# Mutating a minibinder against a globin

The binder covered a mostly helical surface of a globin, where patches rich in arginine and lysine lay beside a cluster of aromatic and aliphatic side chains. The structures and binding outcomes described here were all computed rather than measured.

Target sequence: MDQFGDVQQSFGRCLRENPDFVADFYQRLLASNERFPAMFAHTDWPKQNKLIRRGISMVITYAGSPGVARRQIEDIAKVHSRKGHAPVEPHMYDHWIESLLLTVQNSDPRYDTTLGKRWREALIPAIDFMRGSY

Starting minibinder, 80 residues: DPLTDLEAFFESLLDDIDDEIEELEELEESDDESVYASGLSGAFGFEPEEKITKAEAKKAKRAAEKERRRLLALARRALA

In silico complex, binder last:
């Protein structure tokens, strides 16, 4: 099993148990910072919902199997860098992490604080790479 | 069921990559410059649209196909 197989299972369970997972995530994300609604004002939501699901999965994959996900994480980091097409300031990732974890907590029937800690550990390698690439 | 949960993780990811490959195939066959929102640029939650050439679409498709093969191998090992 992958080093973060428990987190992979948790995300799979979230997707199985909550068909509205992605919508719930964005509701929390947009409420977390007053600047975010304007940033998403022209978003193609059906397309964005697929992109974020893939993005979350690749962030998790990067933590345990970085060679498999490295190119995708590097491309995301470039897009969100200071000169990228969609800049994301380093502090904004905190809102992303917390909104995601609240959504997991409310989607995964097996959630506990130990699993929450495991999620944070799985998110850190890719998110820190993206922050550092700003 | 831990196996079912892990299957859902990989199935969702592979389905999303297959959708991207299909989109890139359509752009590769087009003579027009097309608007394409890269799956890679949507991780945070907003996506600028990019104009992409036929050659860029072909390169992106080859990269996505390579990624799919690696993820499938990872999934098979994890589910074995």
């Amino acid at each position: 099993m992958d080093q973060f197989g428990d987190v992979q299972q948790s995300f799979g369970r979230c997707l199985r148990e909550n068909p509205d997972f992605v919508a719930d995530f964005y509701q929390r994300l947009l409420a977390s910072n007053e600047r975010f609604p304007a940033m998403f004002a022209h978003t193609d939501w059906p397309k964005q919902n697929k992109l974020i699901r893939r993005g979350i999965s690749m962030v998790i994959t990067y933590a345990g199997s970085p060679g498999v996900a490295r190119r995708q994480i590097e491309d995301i980091a470039k897009v969100h860098s200071r000169k990228g097409h969609a800049p994301v300031e380093p502090h904004m990732y905190d809102h992303w992490i917390e909104s995601l974890l609240l959504t997991v907590q409310n989607s995964d029937p097996r959630y506990d604080t130990t699993l929450g800690k495991r999620w944070r550990e799985a998110l850190i390698p890719a998110i820190d790479f993206m922050r550092g690439s700003y | 069921d831990p196996l079912t949960d892990l299957e859902a993780f990989f199935e969702s990811l592979l389905d999303d990559i297959d959708d991207e490959i299909e989109e890139l195939e359509e752009l590769e066959e087009s003579d027009d410059e097309s608007v394409y929102a890269s799956g890679l640029s949507g991780a945070f939650g907003f996506e600028p649209e990019e104009k992409i050439t036929k050659a860029e679409a072909k390169k992106a498709k080859r990269a996505a196909e390579k990624e799919r093969r690696r993820l499938l191998a990872l999934a098979r090992r994890a589910l074995a």

The binder's first helix ran across the target's Gln8 to Arg16 and Lys47 to Ile60. A binder loop carrying Phe44 and Phe46 reached the aromatic cluster, and the second helix met the target's Met58, Val68 and Arg71. Each design was made from the running best, initially this starting sequence, and compared with it.

## F44Y

With F44Y installed, the binder was predicted to be far inferior to the running best. Its loop residue Phe44 had nestled among the target's Phe36, His80, Val88, Met92, Tyr93 and Trp96. Tyr44 lay instead against the target's Arg54, Gly55 and Ile76, and binder Leu71 lost target Met58. Burying a hydroxyl without a partner is costly, which may explain why tyrosine left this largely nonpolar pocket.

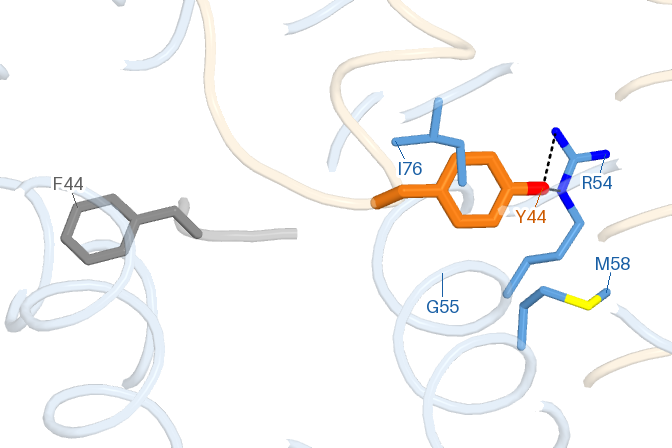
F44Y near the target's Arg54, Gly55, Met58 and Ile76, with the old side chain overlaid in gray, the new one in orange and target residues in blue. Each close-up shows one of several predicted models, with close polar atoms joined by dashes; the discussion ignores those that don't recur across predictions.

## I17L/E20K/L40M

The I17L/E20K/L40M variant was expected to bind far less tightly than the running best, and it could not be placed reliably. Binder Ile17 and Glu20 had both engaged target Arg54, the latter through a salt bridge, while loop residue Leu40 had touched target Asp75. A lysine facing arginine could be repelled, but no mutation was tested separately.

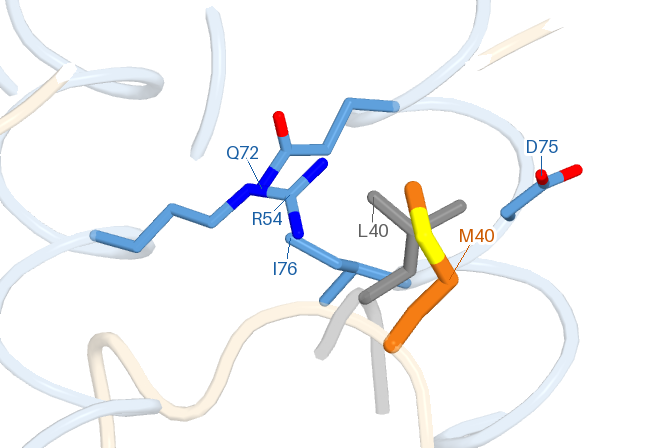
L40M laid onto the earlier pose, near the target's Arg54, Gln72, Asp75 and Ile76.

## A8D/S41A/G42S

For A8D/S41A/G42S, the prediction was essentially no change from the running best. In the first helix, Asp8 kept alanine's contact with target Gly12 and formed a salt bridge with target Arg16, which binder Thr4 no longer touched. In the loop, Ala41 stayed peripheral and Ser42 gained a hydrogen bond to target His80. The new polar contacts brought no net benefit, and the mutations were not kept.

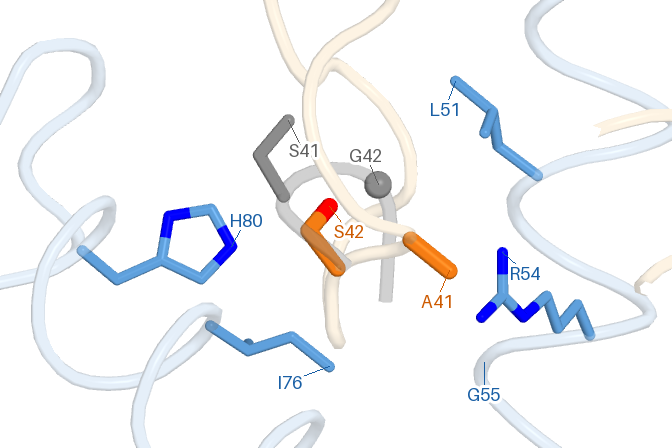
S41A/G42S near the target's Leu51, Arg54, Gly55, Ile76 and His80.

## D5Q

With D5Q in place, the modelled binder was greatly inferior and had no dependable pose. Asp5, early in the first helix, had rested against target Gln9 and formed salt bridges with target Arg13 and Arg16. Glutamine is longer and uncharged, so this lone mutation suggested that a short acid helped fasten that end of the helix.

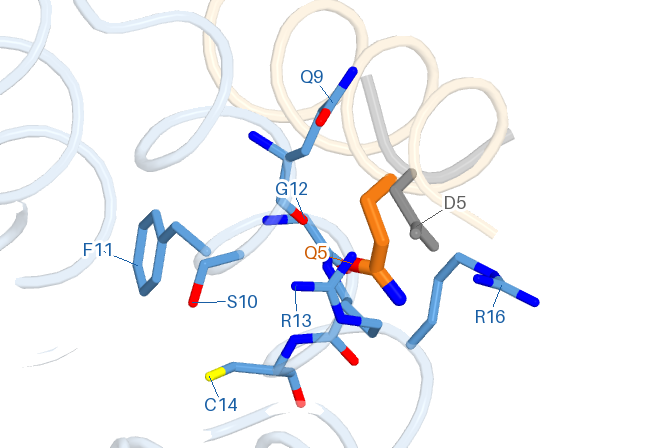
D5Q laid onto the earlier pose, near the target's Gln9, Gly12, Arg13 and Arg16.

## D5E/L40V/E50D

The D5E/L40V/E50D variant was predicted to bind much more weakly than the running best, again without a reliable placement. Glu5 preserved the charge facing the target's arginines but lengthened the side chain. Val40 shortened the residue beside target Asp75, and Asp50 shortened a strand residue that had hydrogen-bonded to target His85. Reach may matter at position 5, though the other mutations could equally have been responsible.

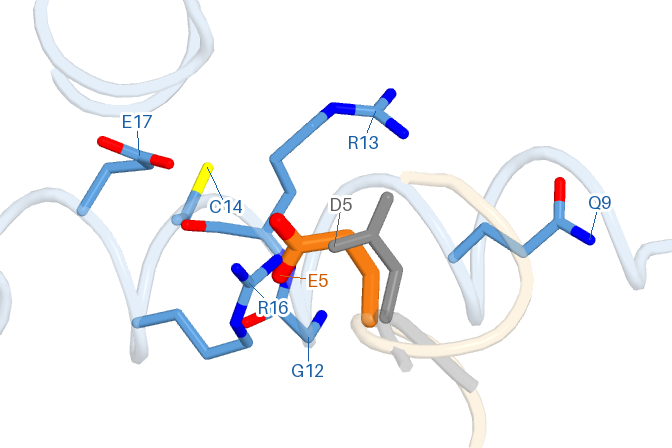
D5E laid onto the earlier pose, near the target's Gln9, Arg13, Arg16 and Glu17.

## E23P/A37P/F44W

E23P/A37P/F44W registered a large predicted regression, with its position on the target left uncertain. Binder Glu23, in the first helix, had formed a salt bridge with target Lys47, which strand residue Ala37 also touched. Proline lacks the backbone NH that helices and strands use, and tryptophan might have crowded the Phe44 pocket. Any of these could have contributed.

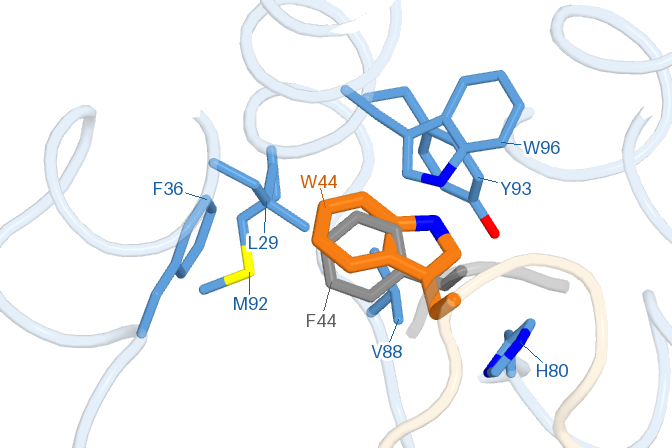
F44W among the target's Phe36, His80, Val88, Met92, Tyr93 and Trp96.

## G39Y/G45E/E50Q

With G39Y/G45E/E50Q installed, the binder was predicted to be roughly equivalent, and the running best stood. The loop glycines had only grazed the target. Tyr39 now met target Asp75, which binder Leu40 lost, while Glu45 lay against target Gln48 and Leu51 and made a backbone hydrogen bond to Gln48. Gln50 still touched target His85, without the hydrogen bond. In this combination, the acid at position 50 appeared dispensable.

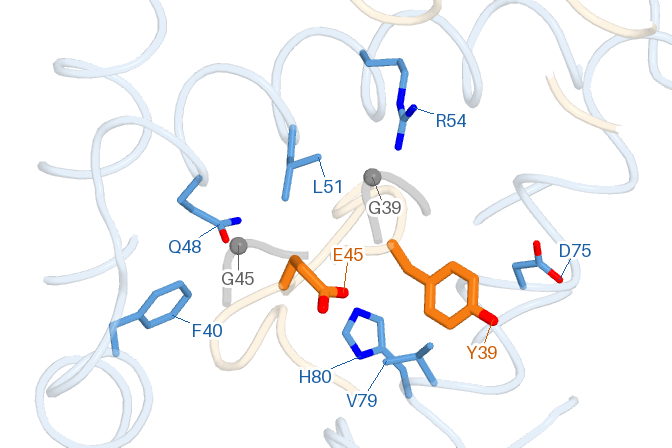
G39Y and G45E near the target's Gln48, Leu51, Arg54, Asp75 and His80.

## L6M/A8V/S12R

The L6M/A8V/S12R variant was expected to bind about as well as the running best and was not adopted. Along the first helix, Met6 added target Gly5 to leucine's contacts with Gln8 and Gln9, and Val8 kept alanine's partners. Arg12 traded serine's hydrogen bond to target Arg53 for contact with target Leu15, while binder Phe9 lost target Ile60. This stretch seemed to accept larger side chains without profiting from them.

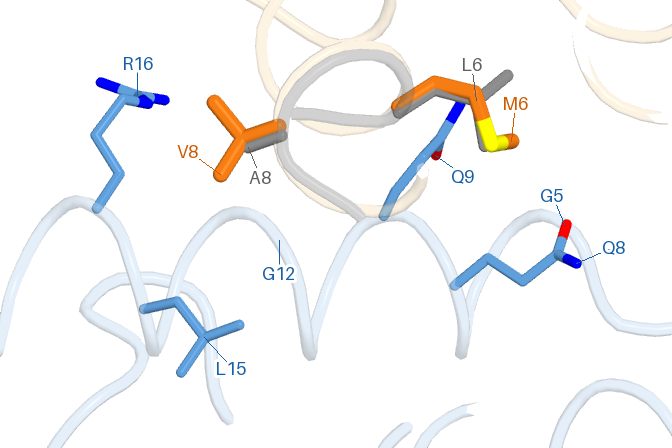
L6M/A8V beside the target's Gly5, Gln8, Gln9, Gly12, Leu15 and Arg16.

## I17D/S41V/E50S

For I17D/S41V/E50S, the computed result was a steep regression with no trustworthy pose. Binder Ile17 had lain against target Arg54, Ser41 had skimmed target Val79, and Glu50 had reached target His85. Aspartate might seem a natural partner for arginine, but it offers little nonpolar surface and favors helices poorly. Its share of the loss could not be separated.

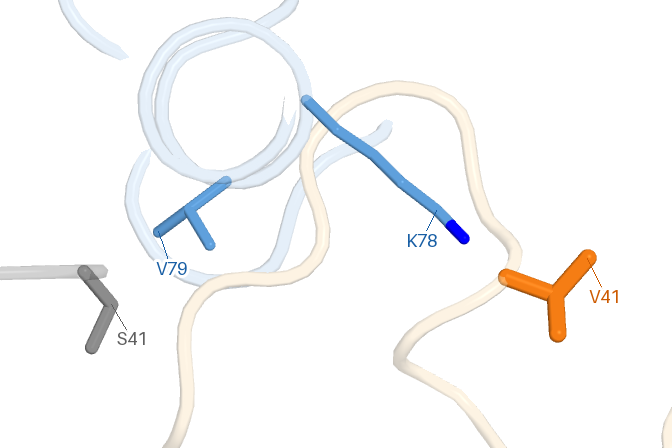
S41V laid onto the earlier pose, beside the target's Lys78 and Val79.

## D16F

With D16F installed, the binder was predicted to be inferior. Asp16, in the first helix, had formed a salt bridge with target Arg53 and touched Arg54. Phe16 lay against the target's Lys50, Arg53 and Arg54, but the salt bridge was gone, and binder Leu13 and Ile17 both lost Arg54. Binder Phe44 did gain target Phe40. The basic patch apparently preferred a compact acid to an aromatic ring.

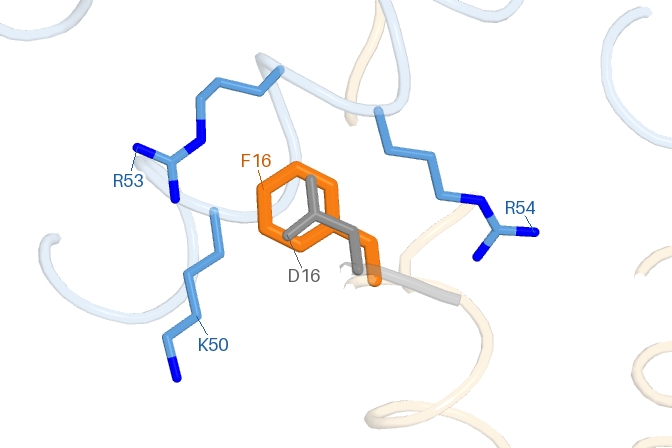
D16F beside the target's Lys50, Arg53 and Arg54.

## F10M/F44Y/R70K

The F10M/F44Y/R70K variant was modelled as binding far less tightly than the running best. Met10, like phenylalanine, only brushed target Gln8, and Lys70 kept the second helix's contact with target Val68. Tyr44 retained only the target's His80 and Trp96 from the pocket. Binder Gly39 gained a backbone hydrogen bond to target Arg54, but Leu13 and Ile17 lost that arginine, and binder Asp19 lost its salt bridge to target Lys50. Given its effect alone, F44Y was the likeliest cause.

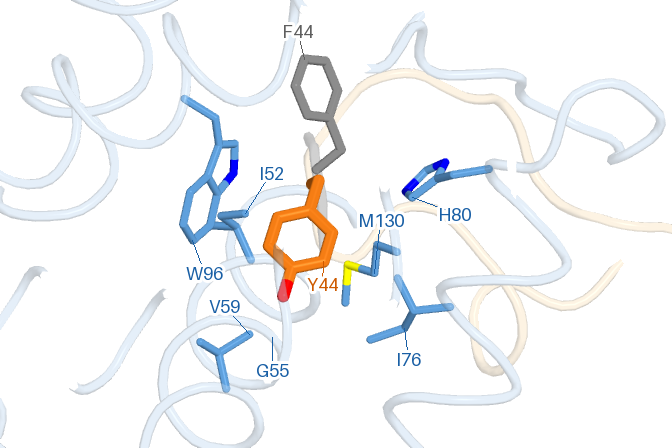
F44Y among the target's Ile52, Val59, Ile76, His80, Trp96 and Met130.

## D19N/A37V/F44I

D19N/A37V/F44I came out as a predicted regression. Neutral Asn19, in the first helix, gave up the salt bridge to target Lys50 and found no lasting partner, while Val37 still touched target Lys47. Ile44 held the target's His80, Val88 and Trp96 but lost Phe36, Met92 and Tyr93, and binder Leu40 left target Asp75. A less filled pocket and the missing charge were both plausible causes.

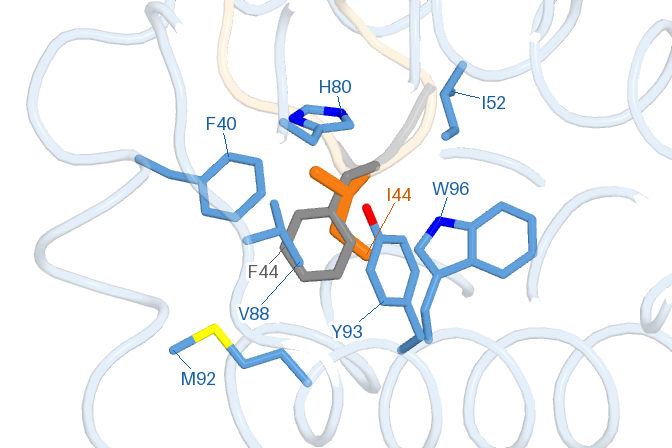
F44I among the target's Phe40, His80, Val88, Met92, Tyr93 and Trp96.

## P2K/A43Q/F44Y

With P2K/A43Q/F44Y installed, the binder was expected to be far inferior, and its pose shifted. Lys2, at the start of the first helix, settled against target Gln9. Gln43 hydrogen-bonded to target Arg54, replacing alanine's backbone bond to target Trp96. Tyr44 again left the aromatic cluster, lying by the target's Arg54, Gly55, Met58, Gln72 and Ile76. Binder Leu40 and Leu71 lost contacts, and binder Glu49 approached the like-charged target Asp44. This was consistent with tyrosine suiting the pocket poorly.

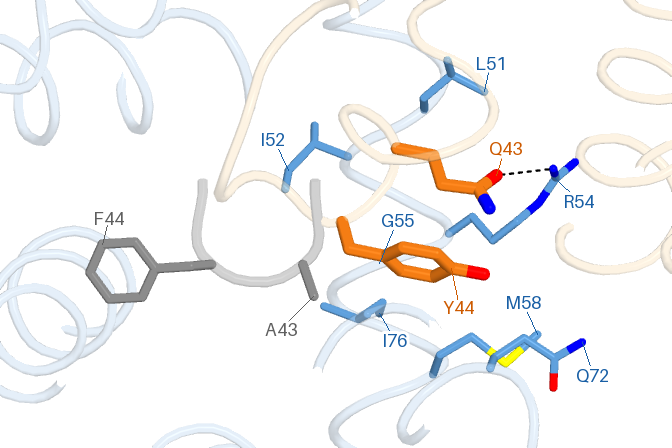
A43Q/F44Y near the target's Arg54, Gly55, Met58, Gln72 and Ile76.

## L6V/E47A/E50S

The L6V/E47A/E50S variant was predicted to bind much less tightly than the running best. The shorter Val6 kept target Gln9 but lost Gln8, which binder Phe10 picked up. Loop residue Ala47 remained marginal, Ser50 no longer held target His85, and binder Glu49 came near target Asp44. Lost reach and charge repulsion may have contributed, though these modest changes did not clearly explain so large a drop.

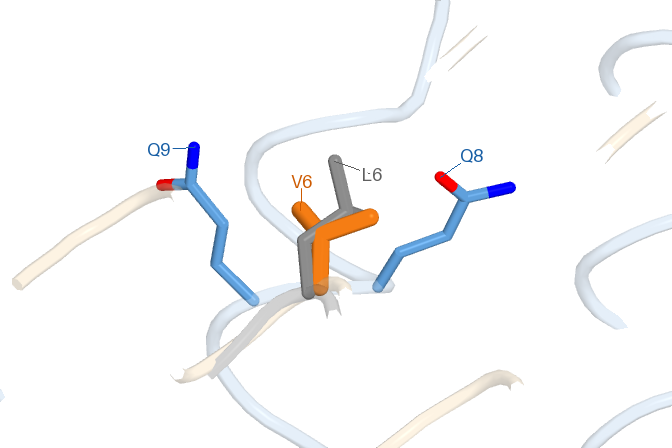
L6V beside the target's Gln8 and Gln9.

## E47N/P48D/A64V

For E47N/P48D/A64V, the prediction was an improvement, and this design became the running best. In the loop, Glu47 had only grazed target Gln48, whereas Asn47 rested against target Thr43 and Asp44. Asp48 loosened proline's contact with target His85 and Ala86, and binder Leu40 lost target Asp75. Val64, in the second helix, came just within reach of target Arg54 and Arg71. A neutral amide may sit more easily beside Asp44, but the gain belonged to the set as a whole.

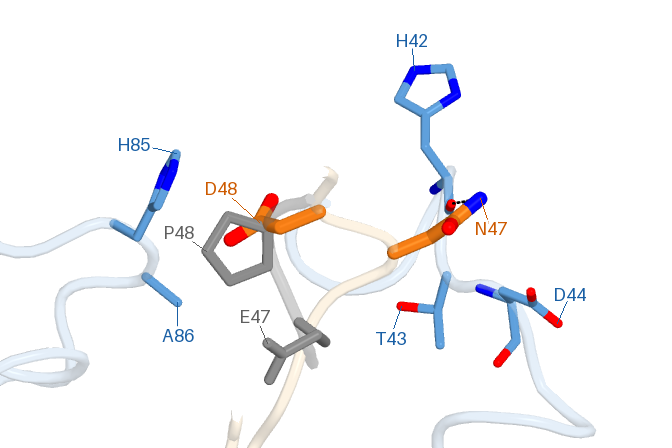
E47N/P48D near the target's His42, Thr43, Asp44, His85 and Ala86.

## L13Y

With L13Y added, the binder was predicted to be superior, and the mutation was carried forward into a new running best. Tyr13, in the first helix, kept leucine's partners, the target's Arg54, Ser57 and Met58. A broad ring with a polar tip plausibly suited this mixed surface.

Elsewhere, binder Ala63 gained a backbone hydrogen bond to target Gln72, and binder Glu67 reached target Val68. However, Glu67 lost a salt bridge to target Arg71, which binder Lys59 now approached. Hydrogen bonds from binder Ser12 to target Arg53 and from Phe44's backbone to target His80 also disappeared, so the contacts alone did not fully explain the gain.

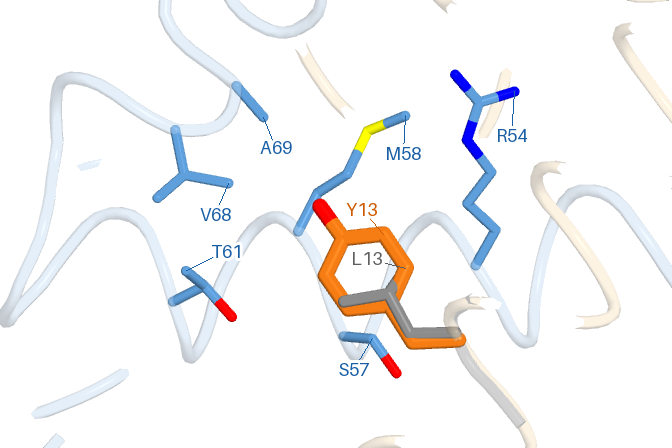
L13Y among the target's Arg54, Ser57, Met58, Thr61, Val68 and Ala69.

## R70K

The R70K variant was expected to bind about as well as the running best and did not replace it. Like arginine, Lys70 in the second helix touched target Val68 and hydrogen-bonded to the backbone of target Gly67. Binder Glu49 gained a backbone hydrogen bond to target His85, and binder Leu74 met target Ser65, to no net effect. Either long, basic side chain seemed adequate.

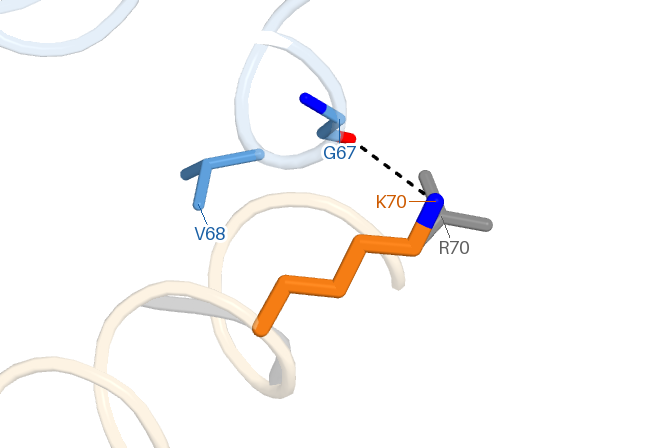
R70K beside the target's Gly67 and Val68.

## What the target wants from a binder

The best design overall carried L13Y/E47N/P48D/A64V. It was predicted to bind better than the starting binder, and its interface was modelled with confidence.

Its sequence: DPLTDLEAFFESYLDDIDDEIEELEELEESDDESVYASGLSGAFGFNDEEKITKAEAKKAKRAVEKERRRLLALARRALA

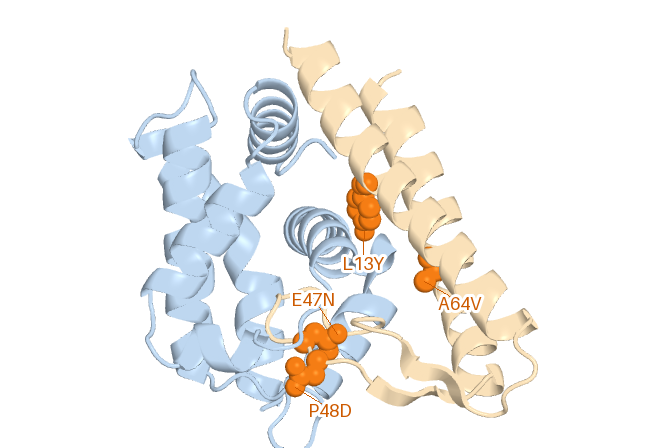
The whole complex, with the target in pale blue, the binder in pale orange and side chains that differ from the start as orange spheres.

The predictions favored phenylalanine at binder position 44, which in the best design sat among the target's Val59, Ile76, His80, Trp96, Ile127 and Met130. Beside it, binder Phe46, never varied, covered the target's Phe36, Met39, Phe40 and Val88. Every design that replaced Phe44 fared worse, although only tyrosine was tested alone.

Along the first helix, the predictions favored acids facing the target's basic residues. The evidence was clearest for Asp5 against target Arg13 and Arg16, and for Asp16 against target Arg53. Binder Asp19, Glu20 and Glu23 paired with target Lys50 or Lys47. Nonpolar Phe9 and Ile17 lay among these charges, and tyrosine was preferred to leucine at position 13, against target Arg54, Ser57 and Met58.

The second helix contributed Glu67 against target Arg54 and accepted arginine or lysine at position 70. Asn47, Asp48 and Val64 were favored together, while position 50 appeared to suit a long polar side chain that could reach target His85.

The predictions argued most directly against tyrosine at position 44, glutamine at 5 and phenylalanine at 16. Less certainly, they discouraged prolines within the helix or strand, a positive charge at 20 and short side chains at 50.